The starting design is an antibody Fv, a paired heavy and light variable domain, set against a largely helical surface of a BON domain-containing protein from a Planctomycetales bacterium. All the structures and binding effects here come from computation, and none has been measured.

Target: MTTHTDDAQSANLVRQTIDGSQLQAWSRAIDVKCEQGTATLRGTLPSYYYKQLLQTLIRDLPGIKRVDNFVEVRTK

Starting design: VH: EVQLEQSGAELMKPGASVKISCKATGYTFTDHMSEWIKQRPGHSLEWIGEIEIDIGYIYYNEKVKGKVTFTADASSNTAYMQLSSLTSEDSAVYYCARRNVQGTYWGQGTTLTVSS VL: DIELTQSPATLSVTPGDSVSLSCRASQSRFFLLHWYQQKSHESPRLLIKYATTRESGIPSRFSGSGSGTDFTLSINSVETEDFGVYFCQQDFAPPMTFGGGTKLDIK

A model of the two together, with the target as the first chain:
């Protein structure tokens, strides 16, 4: 049984990691949901570099088993 | 394969300005960050800042704010760094680099010497 | 700013020795930490990315370990071509920073 606390801790860690990183200028455009070790990412980023970086930042965080990256790249 | 070619060595007088170029070949533009790094003789590497050519995003290290200006020409895949009001403290090798999640590609370096 | 402290500053060894180089970060985070080699009059060369992943073409005698604040570059059986300066670097958050370097000298 996965507790609310485990998913909330994972989501907080993912959010803190994004907000503290070089992605901080775009962090408000990224939605994060965590359920049972799966991080689901949605929103927009301005380049493919940032989309790939986002996945790289979180894939090895404690509690993360899988990353589903649905972020769209929009160059404006 | 990404290859970075920097402009040649510069000998400058105090108070002048200089512009160093960094041209990339063998590359598609969409997944790299352009960076500039300074290394004075006998010192470690000092990160100057970065530019994302396609979106115009620029970050300057606070230590060099007001000294350095980044520009780029996306059509020629060339990044530029201008240093102004040169002093002897600006004498160094300057590297450009292109970073993505797979690694970082470095230019050959440009030696800048500032002397009276 | 994330400060990286490398030790020792200089390490004198005989070819064939095994060595460990240390890099300590001022903050406990899940860093994007990388190791570079620089020989005289050359650009830095990427050895290890993401603390543990060897770059393509880098000999297997090089390995990286560590997490949090403490990171190690290990060189098994040093060869004469390995002498030079080794830097750690983080690109997690700007300003990106480098360690002060460890010089690997022949004894």
């Amino acid at each position: 049984m996965t507790t609310h606390t485990d998913d909330a801790q994972s989501a907080n860690l993912v959010r803190q990691t994004i907000d503290g990183s070089q992605l901080q200028a775009w962090s408000r455009a990224i939605d994060v949901k965590c359920e049972q070790g799966t991080a689901t990412l949605r929103g927009t980023l301005p380049s493919y570099y940032y989309k790939q970086l986002l996945q790289t930042l979180i894939r090895d965080l404690p509690g993360i088993k899988r990353v589903d990256n649905f972020v769209e790249v929009r160059t404006k | 394969e990404v290859q970075l070619e920097q402009s040649g060595a510069e000998l400058m007088k105090p108070g002048a300005s200089v512009k160093i170029s960094c041209k990339a070949t063998g590359y598609t533009f969409t997944d790299h960050m352009s960076e500039w790094i300074k290394q004075r003789p006998g010192h470690s590497l000092e990160w100057i800042g970065e530019i994302e050519i396609d979106i115009g995003y620029i970050y300057y290290n606070e230590k060099v704010k007001g000294k350095v200006t980044f520009t780029a020409d996306a059509s020629s895949n060339t990044a530029y760094m201008q240093l102004s009001s040169l002093t002897s403290e600006d004498s160094a090798v300057y590297y450009c680099a292109r970073r993505n999640v797979q690694g970082t590609y470095w230019g050959q370096g440009t030696t800048l010497t500032v002397s009276s | 700013d994330i400060e990286l402290t490398q030790s020792p500053a200089t390490l004198s060894v005989t070819p064939g020795d095994s060595v460990s180089l240390s890099c300590r970060a001022s903050q406990s985070r899940f860093f994007l930490l990388h190791w570079y080699q620089q020989k005289s009059h050359e650009s830095p060369r990427l050895l290890i990315k993401y603390a543990t992943t060897r770059e393509s073409g880098i000999p297997s005698r090089f390995s990286g370990s560590g997490s949090g604040t403490d990171f190690t570059l290990s060189i098994n059986s040093v060869e004469t071509e390995d002498f030079g300066v080794y830097f750690c670097q983080q690109d997690f958050a700007p300003p990106m920073t480098f360690g002060g370097g460890t010089k690997l000298d022949i004894k």

Binder residues carry H: or L: for the heavy or light chain, and target residues have no prefix. Numbering runs sequentially along each chain.

The heavy chain faces the target's Trp26, Thr75 and the stretch from Pro46 to Leu53, with H:Arg99 hydrogen bonding to Gln22 and Tyr49. The light chain covers the neighbouring surface, including Leu13, Thr17, Thr56, Leu57 and Leu61, and its third binding loop, CDR-L3, gathers around Gln22. Each mutant is built from the best design so far and compared with it.

Q: Is binding impaired by L:Phe30Arg/L:Asp91Ser?

A: Yes, it is predicted to be badly impaired. In CDR-L1, L:Phe30 lies against Leu13, Leu61 and Pro62, a greasy patch poorly suited to a charge, and arginine moves off to Gly20. In CDR-L3, serine loses the backbone hydrogen bond that L:Asp91 makes with Gln22. The whole binder shifts, gaining bonds to Tyr48 and Tyr50 but leaving Pro46, Thr56 and Leu57. Either swap could be responsible.

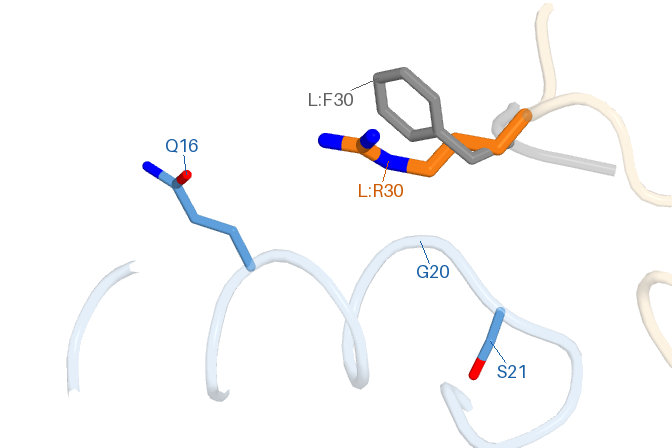
L:Phe30Arg near Gln16, Gly20 and Ser21, with the old binder laid onto the new pose, the old side chain gray, the new one orange and target residues blue. These views use one predicted model apiece and draw its polar contacts as dashes; the text goes by what most predictions agree on, which may be fewer bonds.

Q: Does H:Tyr57Phe/L:Phe30Ile sacrifice binding strength?

A: No, predicted strength is preserved. In CDR-H2, phenylalanine rests on Trp26 as tyrosine does, so the hydroxyl looks dispensable. L:Ile30 makes no lasting contact, but its neighbour L:Phe31 picks up Thr17 and Leu61, which may compensate. With nothing gained overall, the starting design stays.

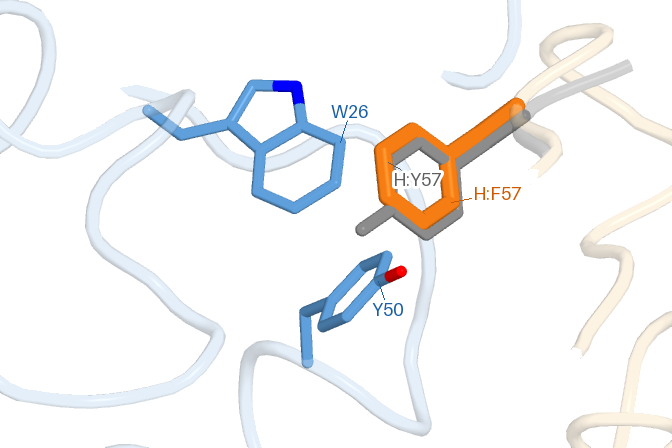
H:Tyr57Phe beside the target's Trp26 and Tyr50.

Q: Does H:Tyr57Leu give the target a stronger partner than the best design so far?

A: No, a far weaker one is predicted. Leucine keeps the position hydrophobic but removes the flat ring that lies against Trp26, and the binder no longer finds a reliable placement. In these surroundings, the smaller side chain apparently offers too little support.

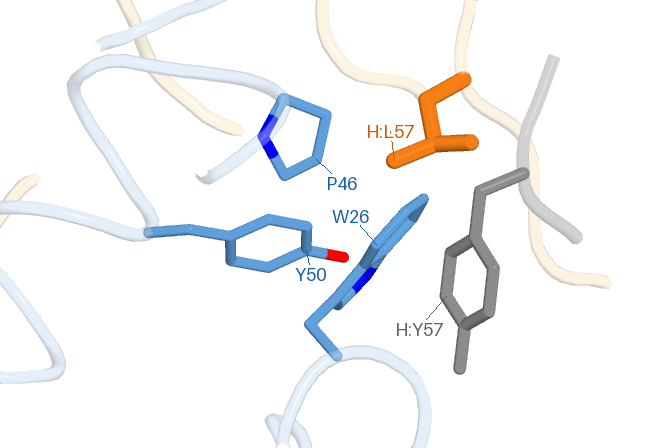
H:Tyr57Leu with the target's Trp26, Pro46 and Tyr50.

Q: H:Tyr57Ile would impair recognition of the target. True?

A: True, predicted recognition falls sharply. Isoleucine branches close to the backbone and, like leucine, has no aromatic face to offer Trp26. The modelled complex is again too uncertain to show what contacts replace the tyrosine's.

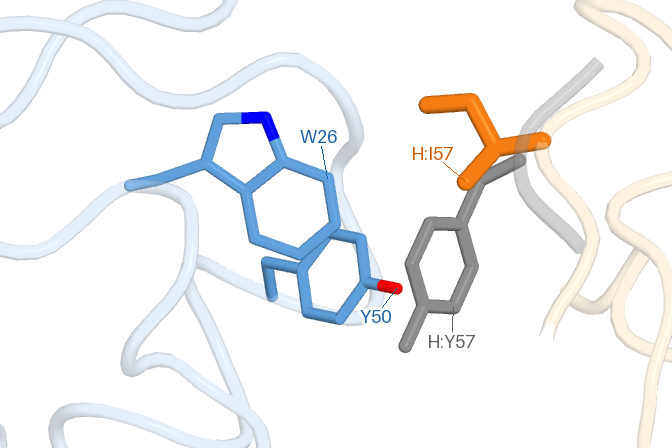
H:Tyr57Ile near Trp26 and Tyr50, with the mutant laid onto the earlier design's pose.

Q: Is binding gained or reduced with H:Tyr57Lys/L:Tyr50Trp?

A: Greatly reduced, according to the prediction. Lysine puts a flexible, charged chain where a ring meets Trp26, while tryptophan enlarges the CDR-L2 residue that sits on Thr56. No trustworthy arrangement emerges, and the two effects cannot be separated.

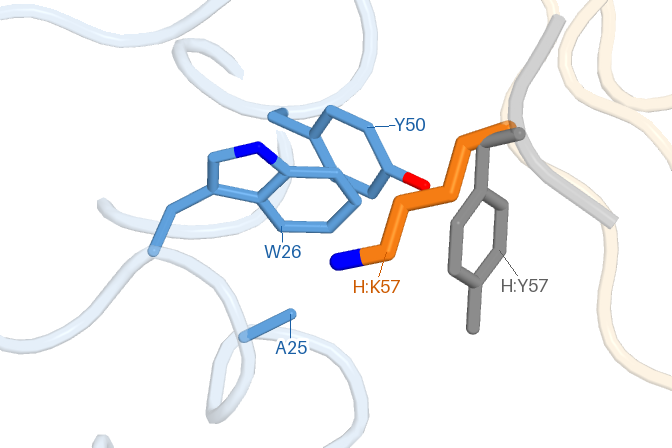
H:Tyr57Lys near Ala25, Trp26 and Tyr50, with the mutant laid onto the earlier design's pose.

Q: Is binding impaired by H:Ile55Val/L:Ala93Gly?

A: Yes, the expected loss is large. Each swap removes a single carbon. In CDR-H2, H:Ile55 touches Pro46 and Thr75, whereas valine keeps Thr75 and trades Pro46 for Ser47 and Tyr48. In CDR-L3, glycine only grazes Ser21, where alanine sits snugly, and it may loosen the loop. The binder moves, making new heavy-chain bonds to Tyr48 and Tyr50 while CDR-L1 lets go of Leu57, Leu61 and Pro62.

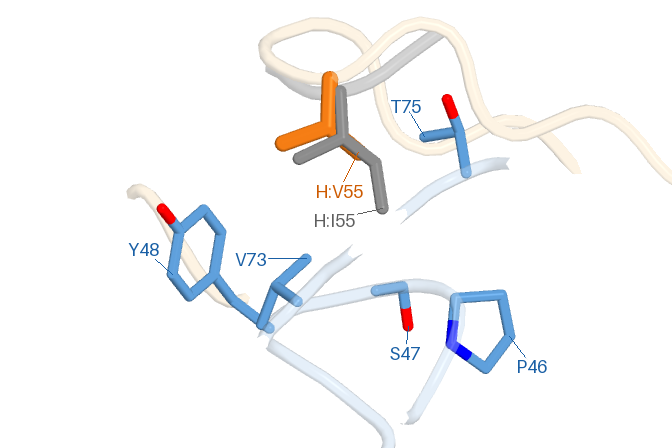
H:Ile55Val among Pro46, Ser47, Tyr48, Val73 and Thr75, with the old binder laid onto the new pose.

Q: Does L:Tyr50Ile/L:Phe92Met sacrifice binding strength?

A: Yes, much of the predicted strength goes. L:Phe92 in CDR-L3 nestles among Thr17, Gly20, Ser21 and Leu57, and its backbone bonds to that of Gln22. Flexible methionine may fill this space less well than a rigid ring. The ring on Thr56 disappears too, though, and without a dependable placement neither swap can be singled out.

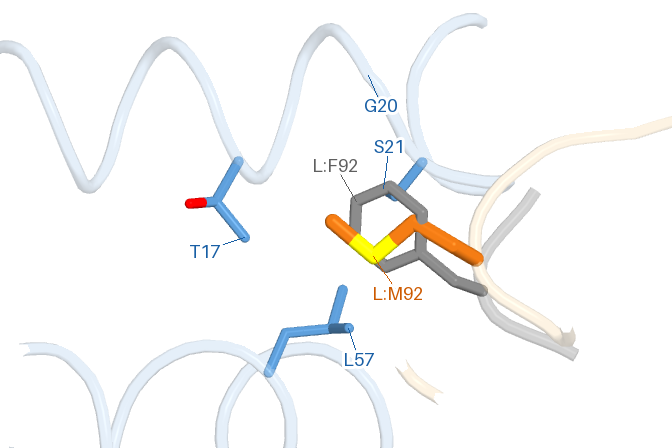
L:Phe92Met with the target's Thr17, Gly20, Ser21 and Leu57.

Q: Would the target find a stronger partner in H:Thr30Ile/L:Tyr50Ser than in the best design so far?

A: No, a much weaker one is expected. H:Thr30 in CDR-H1 only brushes Tyr48 and Tyr49, and isoleucine makes it greasier. Serine is probably too short to cover Thr56 as L:Tyr50 does. The binder's position becomes uncertain, as with both earlier replacements of L:Tyr50, although each of those also came with a second swap.

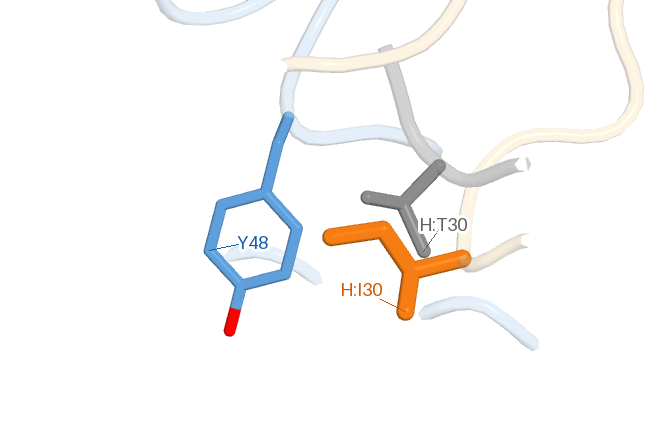
H:Thr30Ile next to the target's Tyr48.

Q: L:Met96Gln would impair recognition of the target. True?

A: True, recognition is predicted to decline. This CDR-L3 methionine leans on Gln22, and glutamine, though similar in length, makes no sustained contact with the target. A polar amide might seem a natural match for another glutamine, but this spot appears to prefer nonpolar packing.

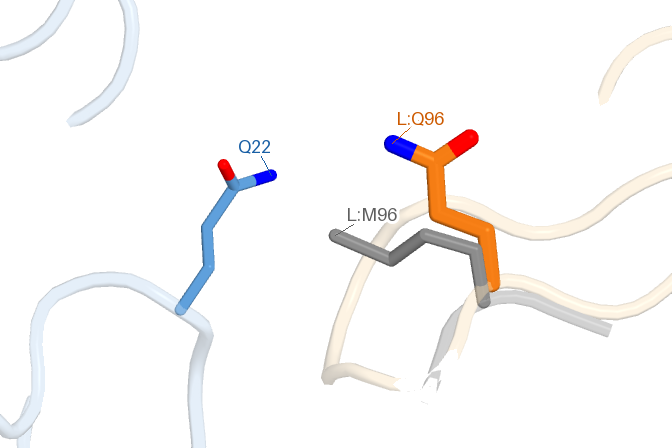
L:Met96Gln beside the target's Gln22.

Q: Is binding gained or reduced with H:Thr30Arg/H:Ile55Leu?

A: Reduced, by a wide predicted margin. Arginine reaches Tyr48 and hydrogen bonds to it, while leucine leaves Pro46 and Thr75 for that same tyrosine. Other contacts form, including a bond from H:Glu50 to Tyr50, but the light chain loses contacts with Thr56, Leu57 and Pro62. Gains around Tyr48 seem a poor exchange for that hold.

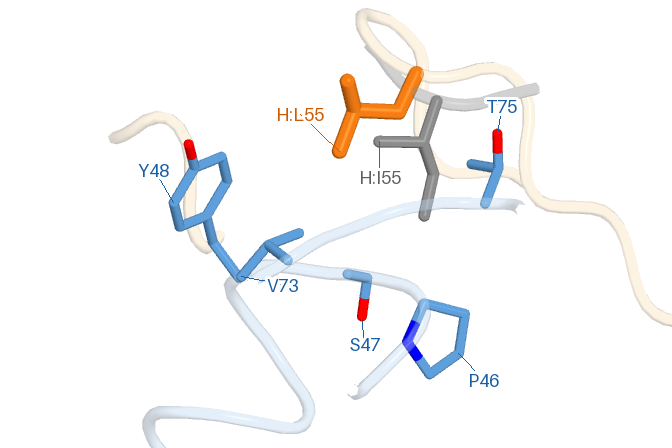
H:Ile55Leu among Pro46, Ser47, Tyr48, Val73 and Thr75, with the old binder laid onto the new pose.

Q: Is binding impaired by H:Met33Phe/H:Tyr57Phe?

A: Yes, severely in the prediction. H:Met33 in CDR-H1 fits against Tyr49 and Tyr50, where a stiff ring may be too bulky. H:Phe57 was tolerated opposite Trp26 in an earlier pair, so suspicion falls on H:Phe33, but the complex is too poorly defined to confirm a clash.

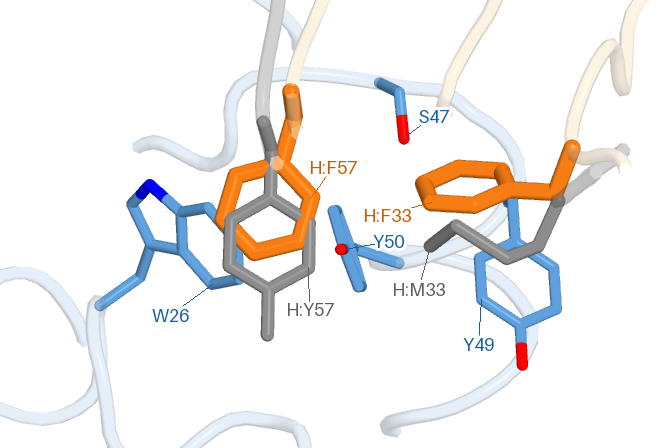
H:Met33Phe/H:Tyr57Phe near Trp26, Ser47, Tyr49 and Tyr50, with the mutant laid onto the earlier design's pose.

Q: Does H:Tyr57Leu/L:Pro94Tyr sacrifice binding strength?

A: No, predicted strength improves. In CDR-L3, tyrosine keeps the proline's contact with Gln22 and reaches across to hydrogen bond with the target's Tyr50. H:Leu57 now packs against both Trp26 and Tyr50. Leucine alone fared badly, so the new tyrosine makes the difference here, perhaps by steadying the surface that leucine meets. Whether it would help without leucine is untested. Both swaps are carried forward.

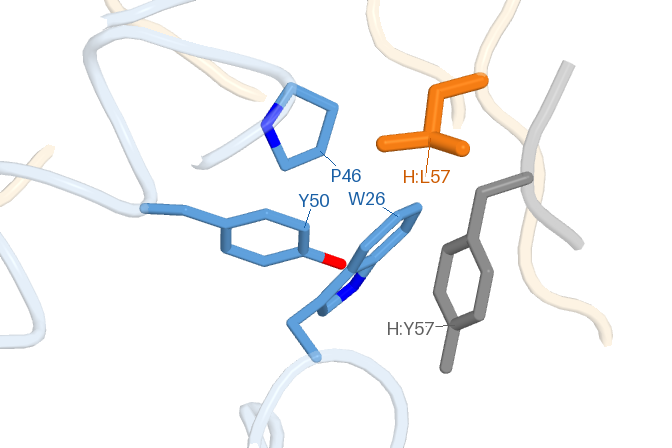
H:Tyr57Leu among the target's Trp26, Pro46 and Tyr50.

Q: Does H:Met33Val make a stronger partner for the target than the best design so far?

A: Yes, a stronger one is predicted. Valine keeps the contact with Tyr49 and gives up Tyr50. Nearby, H:Glu52 gains a hydrogen bond to Ser47, while H:Asp31 eases away from Tyr48. A compact side chain may let the heavy-chain loops settle more comfortably, which would also fit the poor showing of the pair containing H:Phe33. Valine joins the best design so far.

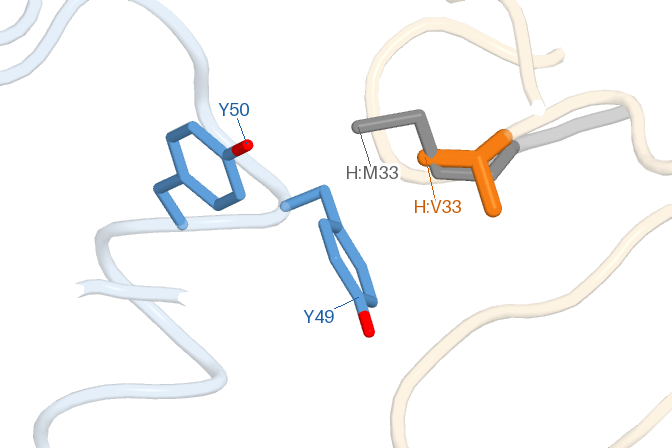
H:Met33Val beside the target's Tyr49 and Tyr50.

Q: H:Val101Ile/L:Asp91Ser would impair recognition of the target. True?

A: True, a steep drop is predicted. In CDR-H3, H:Val101 touches Gln52 and Leu53, and the longer isoleucine keeps only Gln52. Serine preserves the backbone bond to Gln22, yet L:Phe30 slips off Leu61 and Pro62. Both mutants carrying L:Ser91 have now fared poorly, hinting that the aspartate does more than supply that bond.

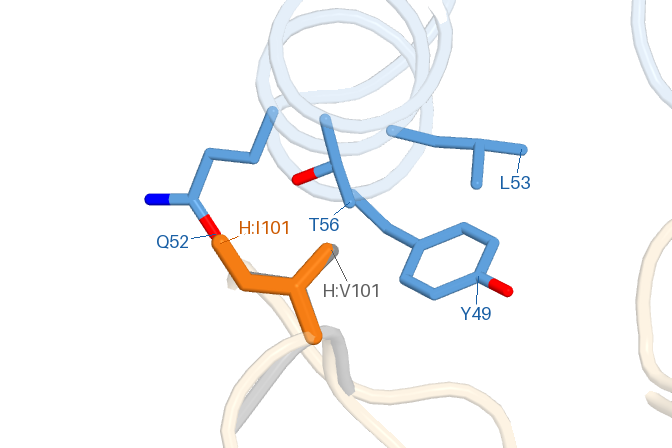
H:Val101Ile with the target's Tyr49, Gln52, Leu53 and Thr56.

Q: Is binding gained or reduced with H:Glu50Asp/L:Tyr94Gly?

A: Heavily reduced, as modelled. Aspartate shortens a CDR-H2 residue that only skims Gln22 and Tyr50. Glycine removes the ring that packs against Gln22 and the hydroxyl that bonds to Tyr50. The binder has no clear resting place, consistent with H:Leu57 depending on L:Tyr94, though the aspartate may contribute.

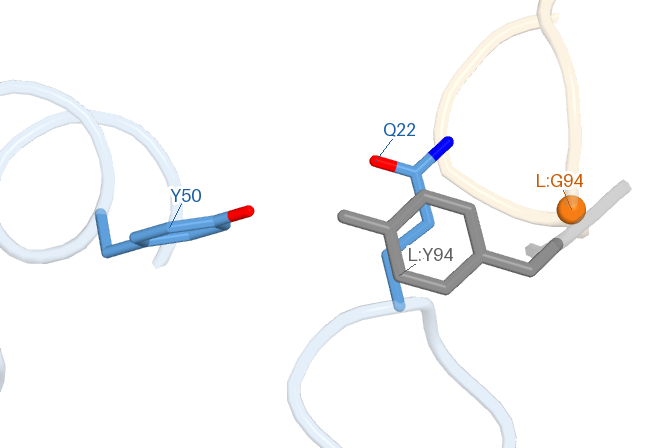
L:Tyr94Gly near the target's Gln22 and Tyr50.

Q: Is binding impaired by H:Val101Ile alone?

A: No, it is predicted to be preserved. Isoleucine again holds Gln52 and loses Leu53, so either branched hydrophobic residue seems to serve. This points to L:Asp91Ser, alone or in combination, as the source of the earlier pair's loss. Valine stays.

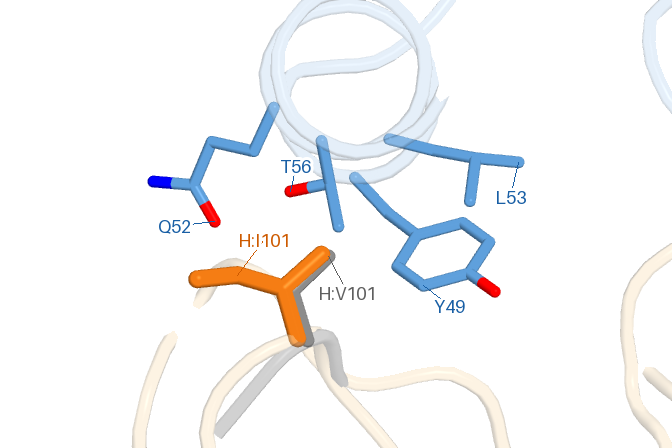
H:Val101Ile among the target's Tyr49, Gln52, Leu53 and Thr56.

Q: Does H:Thr30Trp sacrifice binding strength?

A: No, expected strength is about the same. Tryptophan turns the threonine's glancing touch on Tyr48 into real packing. This edge of the interface apparently has room for a large ring but offers little reward for it, and the swap is not kept.

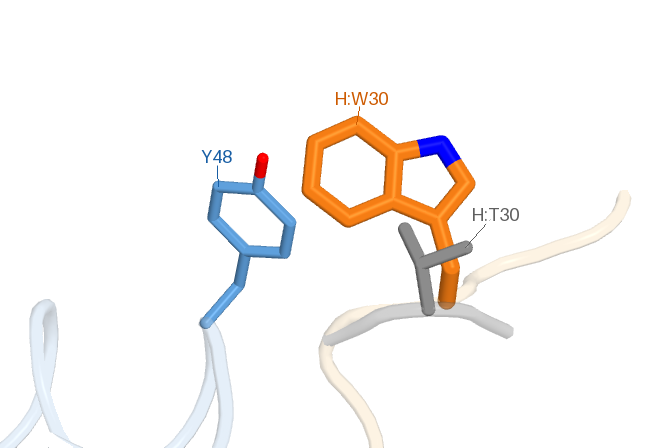
H:Thr30Trp beside the target's Tyr48.

Q: Does H:Asp31Phe offer the target a stronger partner than the best design so far?

A: No, a roughly equivalent one is predicted. This CDR-H1 aspartate sits just at the fringe of Tyr48, Tyr49 and Gln52, while phenylalanine lies against Tyr48 and Gln52. The contacts don't explain why the extra packing brings no benefit. Aspartate stays.

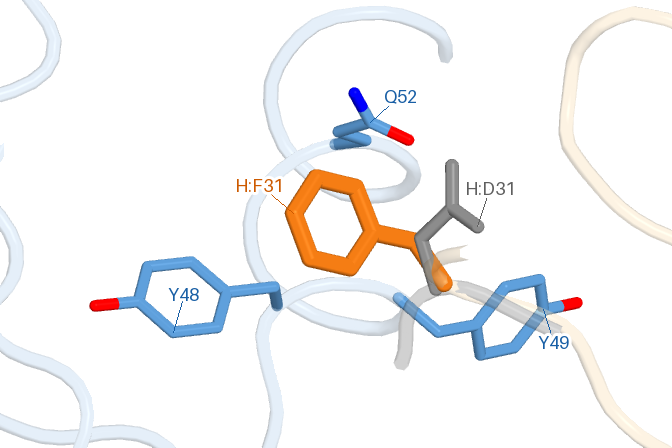
H:Asp31Phe with the target's Tyr48, Tyr49 and Gln52.

The best design overall carries H:Met33Val/H:Tyr57Leu/L:Pro94Tyr. It has a confidently modelled interface and is predicted to bind better than the starting design.

Final design: VH: EVQLEQSGAELMKPGASVKISCKATGYTFTDHVSEWIKQRPGHSLEWIGEIEIDIGLIYYNEKVKGKVTFTADASSNTAYMQLSSLTSEDSAVYYCARRNVQGTYWGQGTTLTVSS VL: DIELTQSPATLSVTPGDSVSLSCRASQSRFFLLHWYQQKSHESPRLLIKYATTRESGIPSRFSGSGSGTDFTLSINSVETEDFGVYFCQQDFAYPMTFGGGTKLDIK

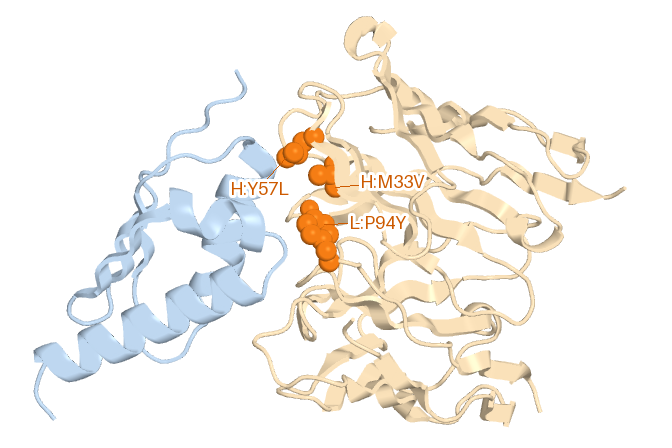
The whole final complex, with the target pale blue, the binder pale orange and the side chains that differ from the start as orange spheres.

So what does this target want? Around Gln22, the predictions favor a CDR-L3 with aspartate at L:91, phenylalanine at L:92, nonpolar methionine at L:96 and a tyrosine at L:94 that reaches Tyr50. Opposite Trp26, they favor an aromatic ring at H:57 or, better, leucine paired with L:Tyr94. Against Tyr49, compact valine at H:33 does best, with H:Arg99 bonding to that tyrosine and H:Glu52 to Ser47.

They also favor keeping hydrophobic cover across the site: H:Ile55 on Pro46 and Thr75, valine or isoleucine at H:101 by Gln52, L:Tyr50 on Thr56, L:Leu32 on Leu57 and a CDR-L1 phenylalanine on Leu61. Support for L:Phe92, H:Ile55 and L:Tyr50 comes only from paired swaps, so it is less certain.

The changes to avoid, on these predictions, are removing the ring at H:57 without L:Tyr94, putting glutamine at L:96, and probably adding bulk at H:33 or serine at L:91. Extra contact with Tyr48 brings no predicted gain, and mutants that acquire it while loosening the light chain's hold fare much worse.